The starting design was a helical minibinder of 65 residues, set against an NADP oxidoreductase from Actinomycetes mainly through its third and fourth helices. All structures and binding effects described here were computed, not measured.

Target sequence: MRTVGILGAGKFGLALARLALAASYRVLVAGSRDPERITSRVGALASGAQPVAVAEVIRADVVILALPFRAHRSLPVAGLRGKLVVDAMNRGWDADGADRQLPGHRSSSEMVQAHLSGARLVKAFNHVGYHELEDDALPGGAEGRKAMAMAGDDPHDLGTVGAMIRALGFDPIVAGPLKEGARFEPGTKPFGARASAEELCAMLDRPRRGSVVPRAERTADAV

Starting binder: SSELIERFMNASVNDFTIDEMIEILREVMDEDEFEDLQEEIANGDISEEGLRRLLASAKIDYRFH

Structure prediction before any mutation:
Amino acid sequence: MRTVGILGAGKFGLALARLALAASYRVLVAGSRDPERITSRVGALASGAQPVAVAEVIRADVVILALPFRAHRSLPVAGLRGKLVVDAMNRGWDADGADRQLPGHRSSSEMVQAHLSGARLVKAFNHVGYHELEDDALPGGAEGRKAMAMAGDDPHDLGTVGAMIRALGFDPIVAGPLKEGARFEPGTKPFGARASAEELCAMLDRPRRGSVVPRAERTADAV
Amino acid sequence: SSELIERFMNASVNDFTIDEMIEILREVMDEDEFEDLQEEIANGDISEEGLRRLLASAKIDYRFH
Repeated sequence: MRTVGILGAGKFGLALARLALAASYRVLVAGSRDPERITSRVGALASGAQPVAVAEVIRADVVILALPFRAHRSLPVAGLRGKLVVDAMNRGWDADGADRQLPGHRSSSEMVQAHLSGARLVKAFNHVGYHELEDDALPGGAEGRKAMAMAGDDPHDLGTVGAMIRALGFDPIVAGPLKEGARFEPGTKPFGARASAEELCAMLDRPRRGSVVPRAERTADAV
Repeated sequence: SSELIERFMNASVNDFTIDEMIEILREVMDEDEFEDLQEEIANGDISEEGLRRLLASAKIDYRFH
């Protein structure tokens, strides 16, 4: 598995593209419009990534959603069926905590999963800013390496996304099933924290040993 | 404007008019995504509440600049 598709050509999506290129992935990037509209920007900011239409980006081995949360409703449900999809989006909250007042206490990723019926959804990358993605990414074993939380319902998918998180320069931490993605949404302690694996586990109230994803050595399923 | 962006960072999203929200979003959104928003606005396909939620999401992302 070697191709990462990124839906979203904004600052966060292109930061992910640069990290994925540095980790030797093939990178496809799509915006909401013709790939021609992003060709110059992708060429300048993520040289080596390929700007493509949405229909092509969803053929990647893993598809990362780096678009505004509301835009997920326009995604091709049938085309994403059976696909490994990483939800890196954040549902909007105002600075006064308006999202905590919304009815229907589902996590944002559960809302995305309800729309993307049949997609294999894992929440990850949402709690680190786009500057921090590159500033904090470090080689395996490096002192000061930061952790990245993820949540999903399938252990194999968590293993695959965890391998990708590790390749991108972070230590993956399993927060639990997809509903536990609520624990690293905006307004939570992990959000924006730039934490070590130990610190992140403590913020998530998770034991360190049971939450750290084993290194995916010799696995063909790694991204 | 820089004054409007500074207010954006320091005030509730509820404190902004529709026009102010659109101006903020023009400055902080990806150009491609803002063009999509302009079409939704022109077609009447986004509510004022929808626009405020989008502004709230953009505020979160902008704080990580």

The binder's third helix offered acidic side chains to target arginines: Glu35, Asp36 and Glu39 formed salt bridges with Arg33, Glu35 also reached Arg37, and Glu40 paired with Arg70. The fourth helix made more hydrophobic contacts, with Leu54 against target Arg70, and Ile60 and Phe64 against target Phe191. Each candidate was made from the best binder so far, called the parent, and compared with it.

The first replacement, glutamate 40 to histidine, was predicted to be very damaging. Glutamate had paired with target Arg70, whereas the variant could not be placed reliably. Histidine cannot supply that negative charge, which may explain the loss.

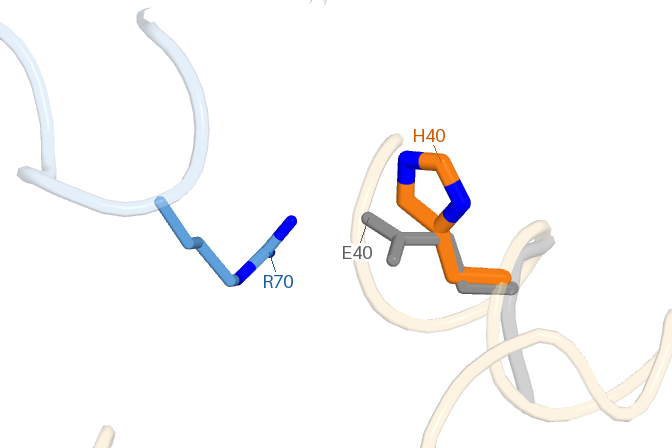
Glutamate 40 to histidine near target Arg70, with the variant overlaid on the parent's pose, the old side chain in gray, the new in orange and the target in blue. In every panel, a dashed line is a polar contact in that particular model; the description keeps to bonds found in a majority of the models.

Changing histidine 65 to leucine left predicted binding about the same. The binder's last residue exchanged contact with target Tyr130 for Phe12, and binder Phe64 picked up target Val128. One set of contacts seemed as good as the other, and the parent was kept.

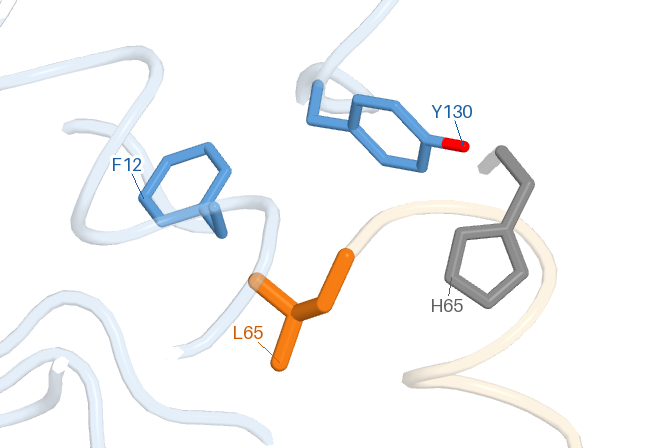
Histidine 65 to leucine with target Phe12 and Tyr130, the parent overlaid on the new pose.

A candidate combining leucine 54 to histidine with isoleucine 60 to tryptophan was far inferior by the score. The original residues had rested on the target, Leu54 on Arg70 and Ile60 on Pro186 and Phe191. No convincing arrangement emerged afterward, and added polarity, added bulk or both could have been responsible.

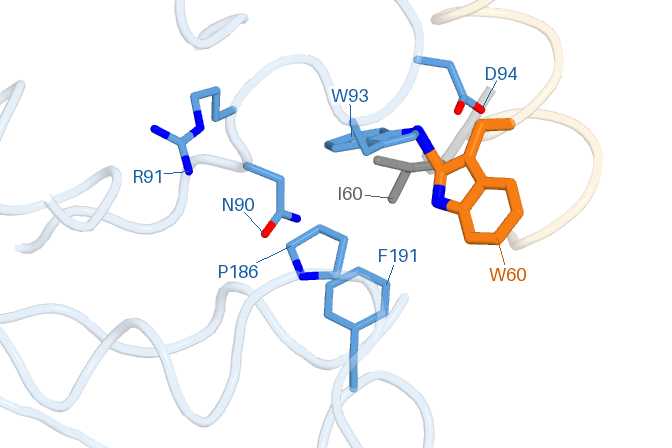
Isoleucine 60 to tryptophan among target residues including Trp93, Pro186 and Phe191.

Serine 12 to aspartate gave a poorer predicted binder. This loop serine had no consistent partner on the target, and the variant's position was uncertain, so the contacts did not explain the result.

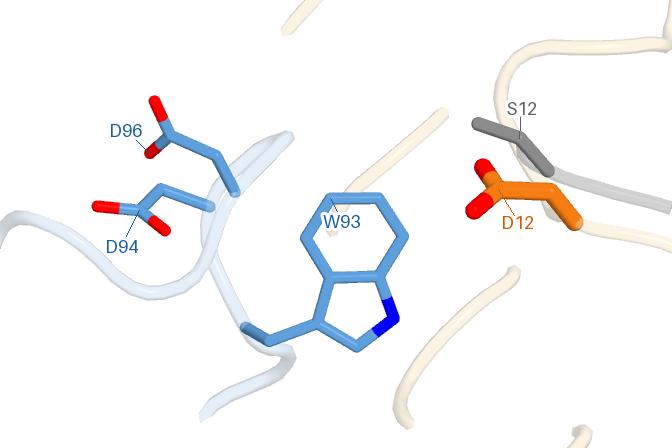
Serine 12 to aspartate with target Trp93, Asp94 and Asp96.

Leucine 37 to tyrosine, together with histidine 65 to tryptophan, was predicted to bind worse. In the parent, Leu37 had only grazed target Arg70, and His65 had lain against target Tyr130. With both larger rings present, the model settled on no clear placement, and neither could be blamed individually.

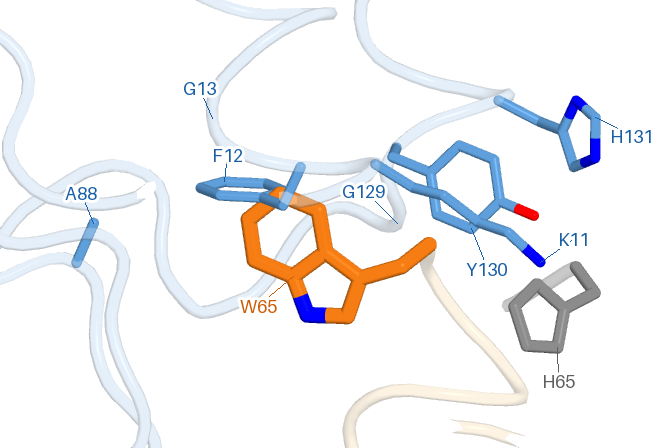
Histidine 65 to tryptophan, overlaid on the parent's pose, near target Lys11, Phe12 and Tyr130.

Arginine 53 to glutamate, in the fourth helix, was a predicted gain. Arginine had made only glancing contact with target Gly92, whereas glutamate formed a salt bridge with target Arg73. The binder also shifted: its Ile46 met target Arg70, its Ser57 hydrogen-bonded to the backbone of target Gly92, and its Phe64 reached target Val128. Reversing the charge probably suited this arginine-rich patch, and the candidate became the parent.

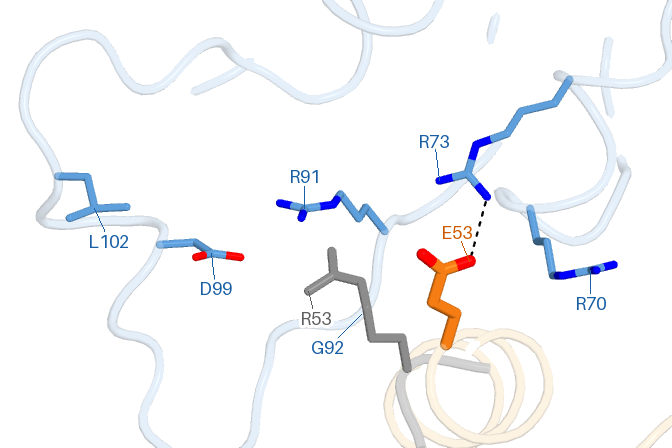
Arginine 53 to glutamate with target residues including Arg70, Arg73 and Gly92.

Shortening glutamate 39 to aspartate was predicted to be tolerated, without benefit. Both acids formed a salt bridge with target Arg33, suggesting that this position did not need the longer reach. Glutamate was retained.

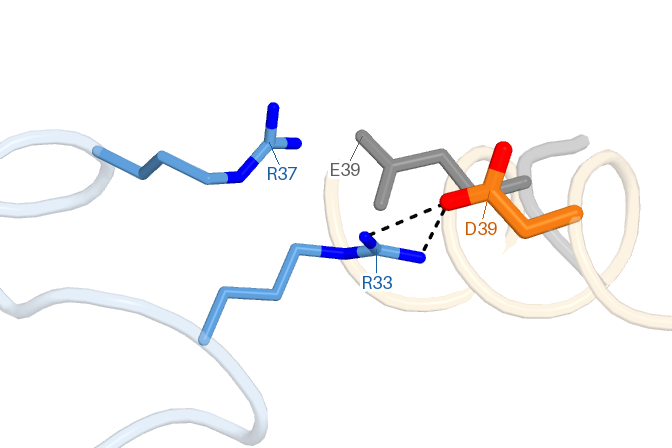
Glutamate 39 to aspartate beside target Arg33 and Arg37.

The next candidate paired glutamate 53 to glutamine with phenylalanine 64 to histidine, and was inferior by the score. Neutral glutamine gave up the salt bridge to target Arg73 and leaned on target Trp93. Histidine kept phenylalanine's contacts with target Gly129 and Phe191 and added a hydrogen bond to the Gly129 backbone, but lost His127 and Val128. Binder Val13 also gained contact with target Asp94. Either the missing charge or the smaller ring could have caused the decline.

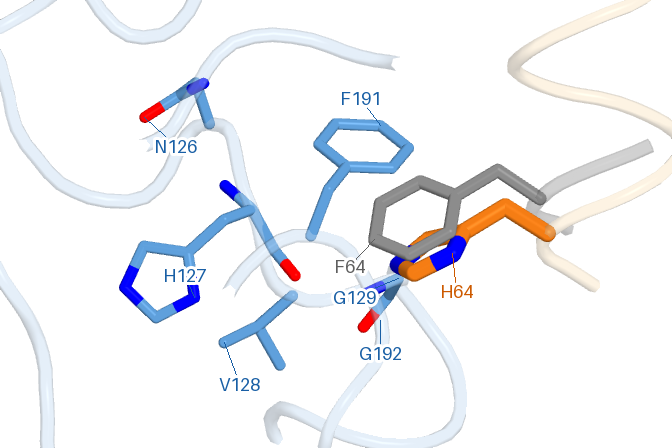
Phenylalanine 64 to histidine with target residues including His127, Val128, Gly129 and Phe191.

Glutamate 6 to aspartate made no appreciable difference to predicted binding. Neither acid made lasting contact with the target from this spot in the first helix, and the parent stayed unchanged.

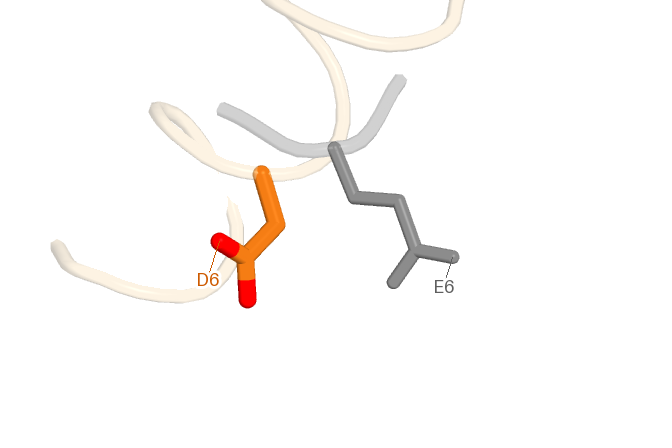
Glutamate 6 to aspartate, with no target residue near enough to draw.

Together, aspartate 30 to glutamate and serine 57 to aspartate were predicted to be advantageous. In the loop before the third helix, Asp30 had touched target Gly10 and hydrogen-bonded to the Lys11 backbone. The longer glutamate kept Gly10 and formed salt bridges with target Lys11 and Arg41. At position 57, aspartate preserved serine's hydrogen bond to the backbone of target Gly92, added others to the backbone of target Phe69 and Arg70, and nestled against Pro68 and Phe69. A carboxylate is well suited to accepting hydrogen bonds from a loop's exposed amides.

Elsewhere, binder Val13 gained a backbone hydrogen bond to target Asp96, while binder Glu33 eased away from target Pro68. Both replacements were carried forward, although their contributions could not be separated.

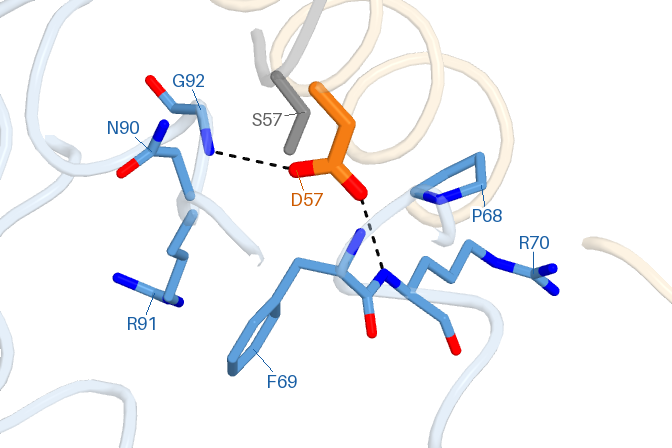
Serine 57 to aspartate with target residues including Pro68, Phe69, Arg70 and Gly92.

Isoleucine 46 to tryptophan brought a large predicted loss. This loop isoleucine had sat against target Arg70, but tryptophan found no stable partner. Binder Val13 lost its hydrogen bond to target Asp96, and binder Glu30 its salt bridge to target Arg41, suggesting that the bulky ring unsettled the wider interface.

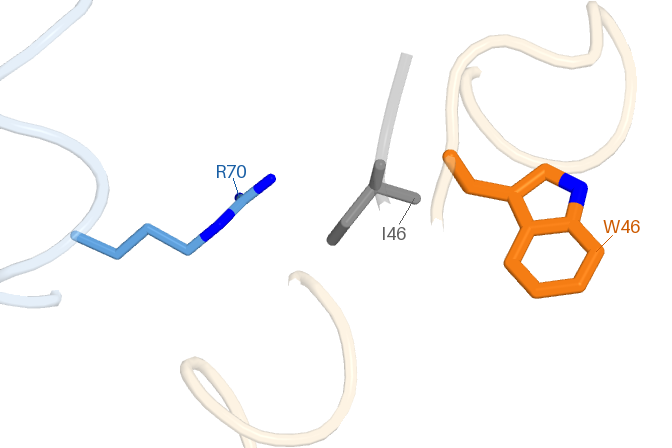
Isoleucine 46 to tryptophan with target Arg70.

With phenylalanine 64 to tyrosine, the candidate was about level with the parent by the score. The ring stayed on target Phe191 but left Gly129 and Gly192, and binder Glu53 lost contact with target Trp93. Keeping the aromatic pairing may have been enough, but the replacement was not adopted.

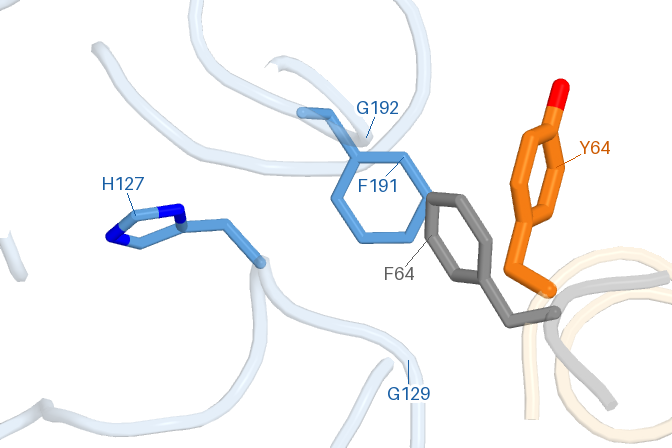
Phenylalanine 64 to tyrosine with target His127, Gly129, Phe191 and Gly192.

Changing glutamate 53 to isoleucine produced a much poorer predicted binder. Glutamate had bridged to target Arg73 while touching Arg70 and Trp93, and isoleucine held none of these contacts. Binder Val13 and Ile46 also parted from target Asp96 and Arg70, respectively, so the acid may have helped hold the binder in position.

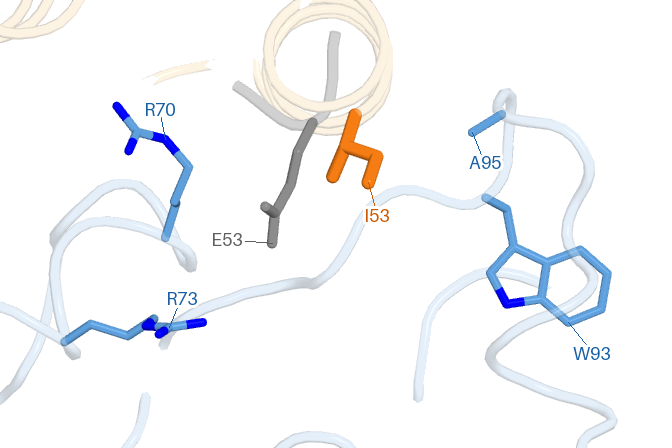
Glutamate 53 to isoleucine with target Arg70, Arg73, Trp93 and Ala95.

Glutamate 53 to leucine was likewise predicted to bind far worse. There was no trustworthy pose to inspect, but leucine cannot form the salt bridge to target Arg73 either. The two results pointed toward a need for charge more than a problem with isoleucine's particular shape.

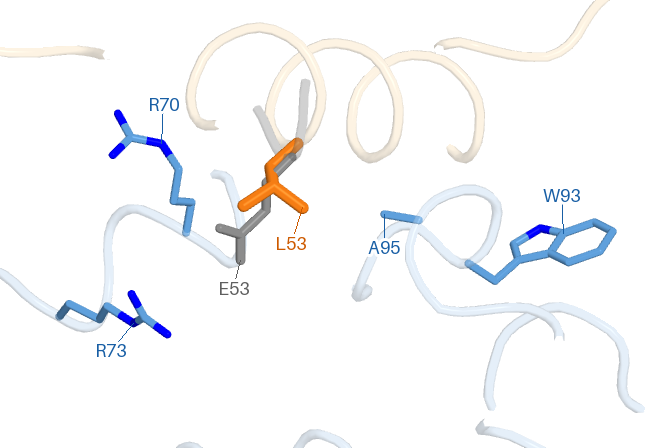
Glutamate 53 to leucine with target Arg70, Arg73, Trp93 and Ala95.

Lysine 59 to glutamate, in the fourth helix, was predicted to be damaging. Lysine had formed a salt bridge with target Asp96. Glutamate made no persistent contact, binder Val13 also let go of Asp96, and binder Ile60 lost target Gly92. Placing an acid opposite another acid probably turned attraction into repulsion.

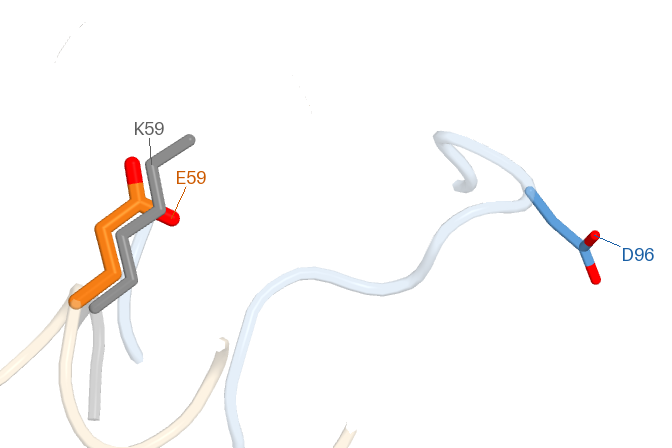
Lysine 59 to glutamate with target Asp96.

Glycine 50 to tryptophan was far inferior by the score. Glycine had just brushed target Arg70, whereas tryptophan pressed against it. That arginine gained a salt bridge with binder Asp57 but lost the one with binder Glu40, and binder Val13 separated from target Asp96. The added bulk seemingly disrupted more than it contributed.

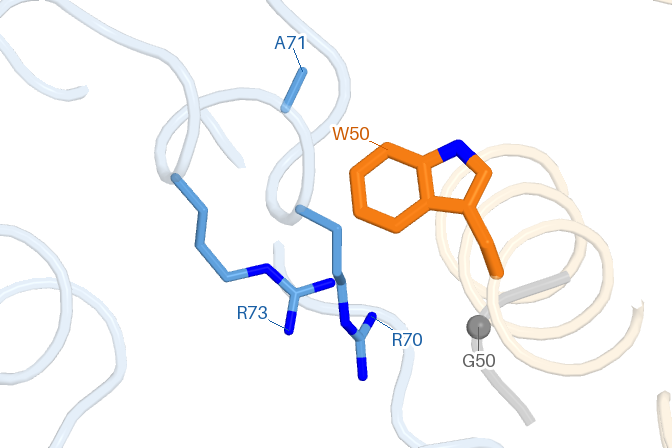
Glycine 50 to tryptophan with target Arg70, Ala71 and Arg73.

Glutamate 33 to tyrosine, in the third helix, delivered a large predicted gain. Glutamate had scarcely reached target Pro68, but tyrosine lay against target Gly31, Ser32, Leu67, Pro68 and Ala71. An aromatic ring probably suited this uncharged, partly hydrophobic surface better than a carboxylate did. Binder Glu30 gained hydrogen bonds to the backbone of target Ala9 and Gly10, while it and binder Asp32 lost salt bridges to target Arg41. The tyrosine was kept.

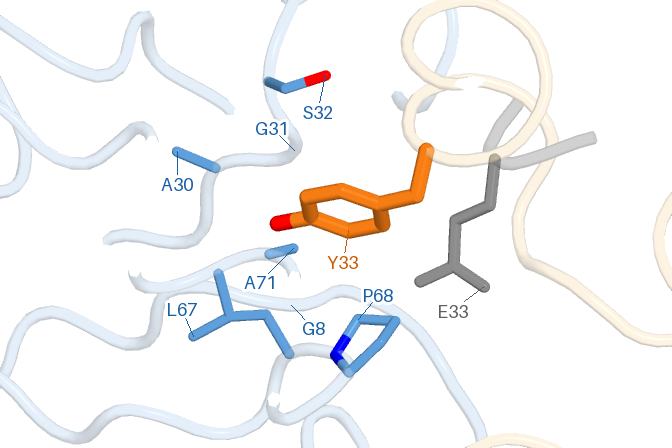
Glutamate 33 to tyrosine with target residues including Gly31, Ser32, Leu67, Pro68 and Ala71.

That candidate was the best overall, with a confidently modelled interface and far better predicted binding than the start. It carried aspartate 30 to glutamate, glutamate 33 to tyrosine, arginine 53 to glutamate and serine 57 to aspartate.

Final binder: SSELIERFMNASVNDFTIDEMIEILREVMEEDYFEDLQEEIANGDISEEGLRELLADAKIDYRFH

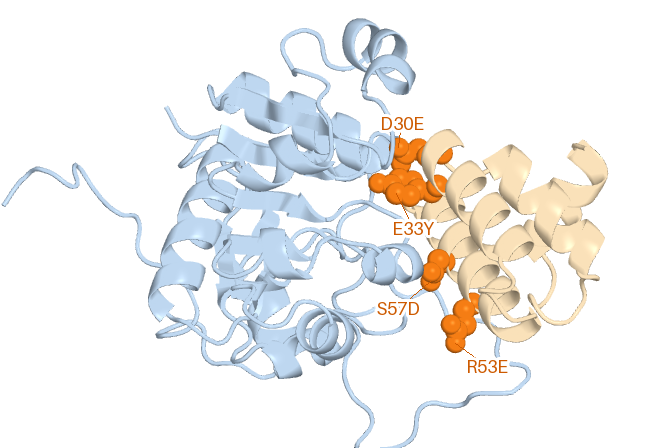
The final complex, with the target in pale blue, the binder in pale orange and the side chains that differ from the start as orange spheres.

Against this target, the predictions favored a binder with acids facing the arginines: Glu53 for Arg73, Glu40 for Arg70, and the third helix's acidic cluster for Arg33 and Arg37. Between those patches, they strongly favored a tyrosine at binder position 33, against target Leu67 and Pro68. Binder Glu30 and Asp57, favored as a pair, hydrogen-bonded to the backbone of target loops, while hydrophobic Ile60 and Phe64 covered target Phe191. There was room for either acid at binder position 39, tyrosine at 64 and leucine at 65.

The predictions argued against removing the negative charge at binder positions 40 or 53, and against tryptophan at 46 or 50, beside target Arg70. Nor were acids welcome everywhere: serine was preferred at position 12, and lysine at 59, opposite target Asp96.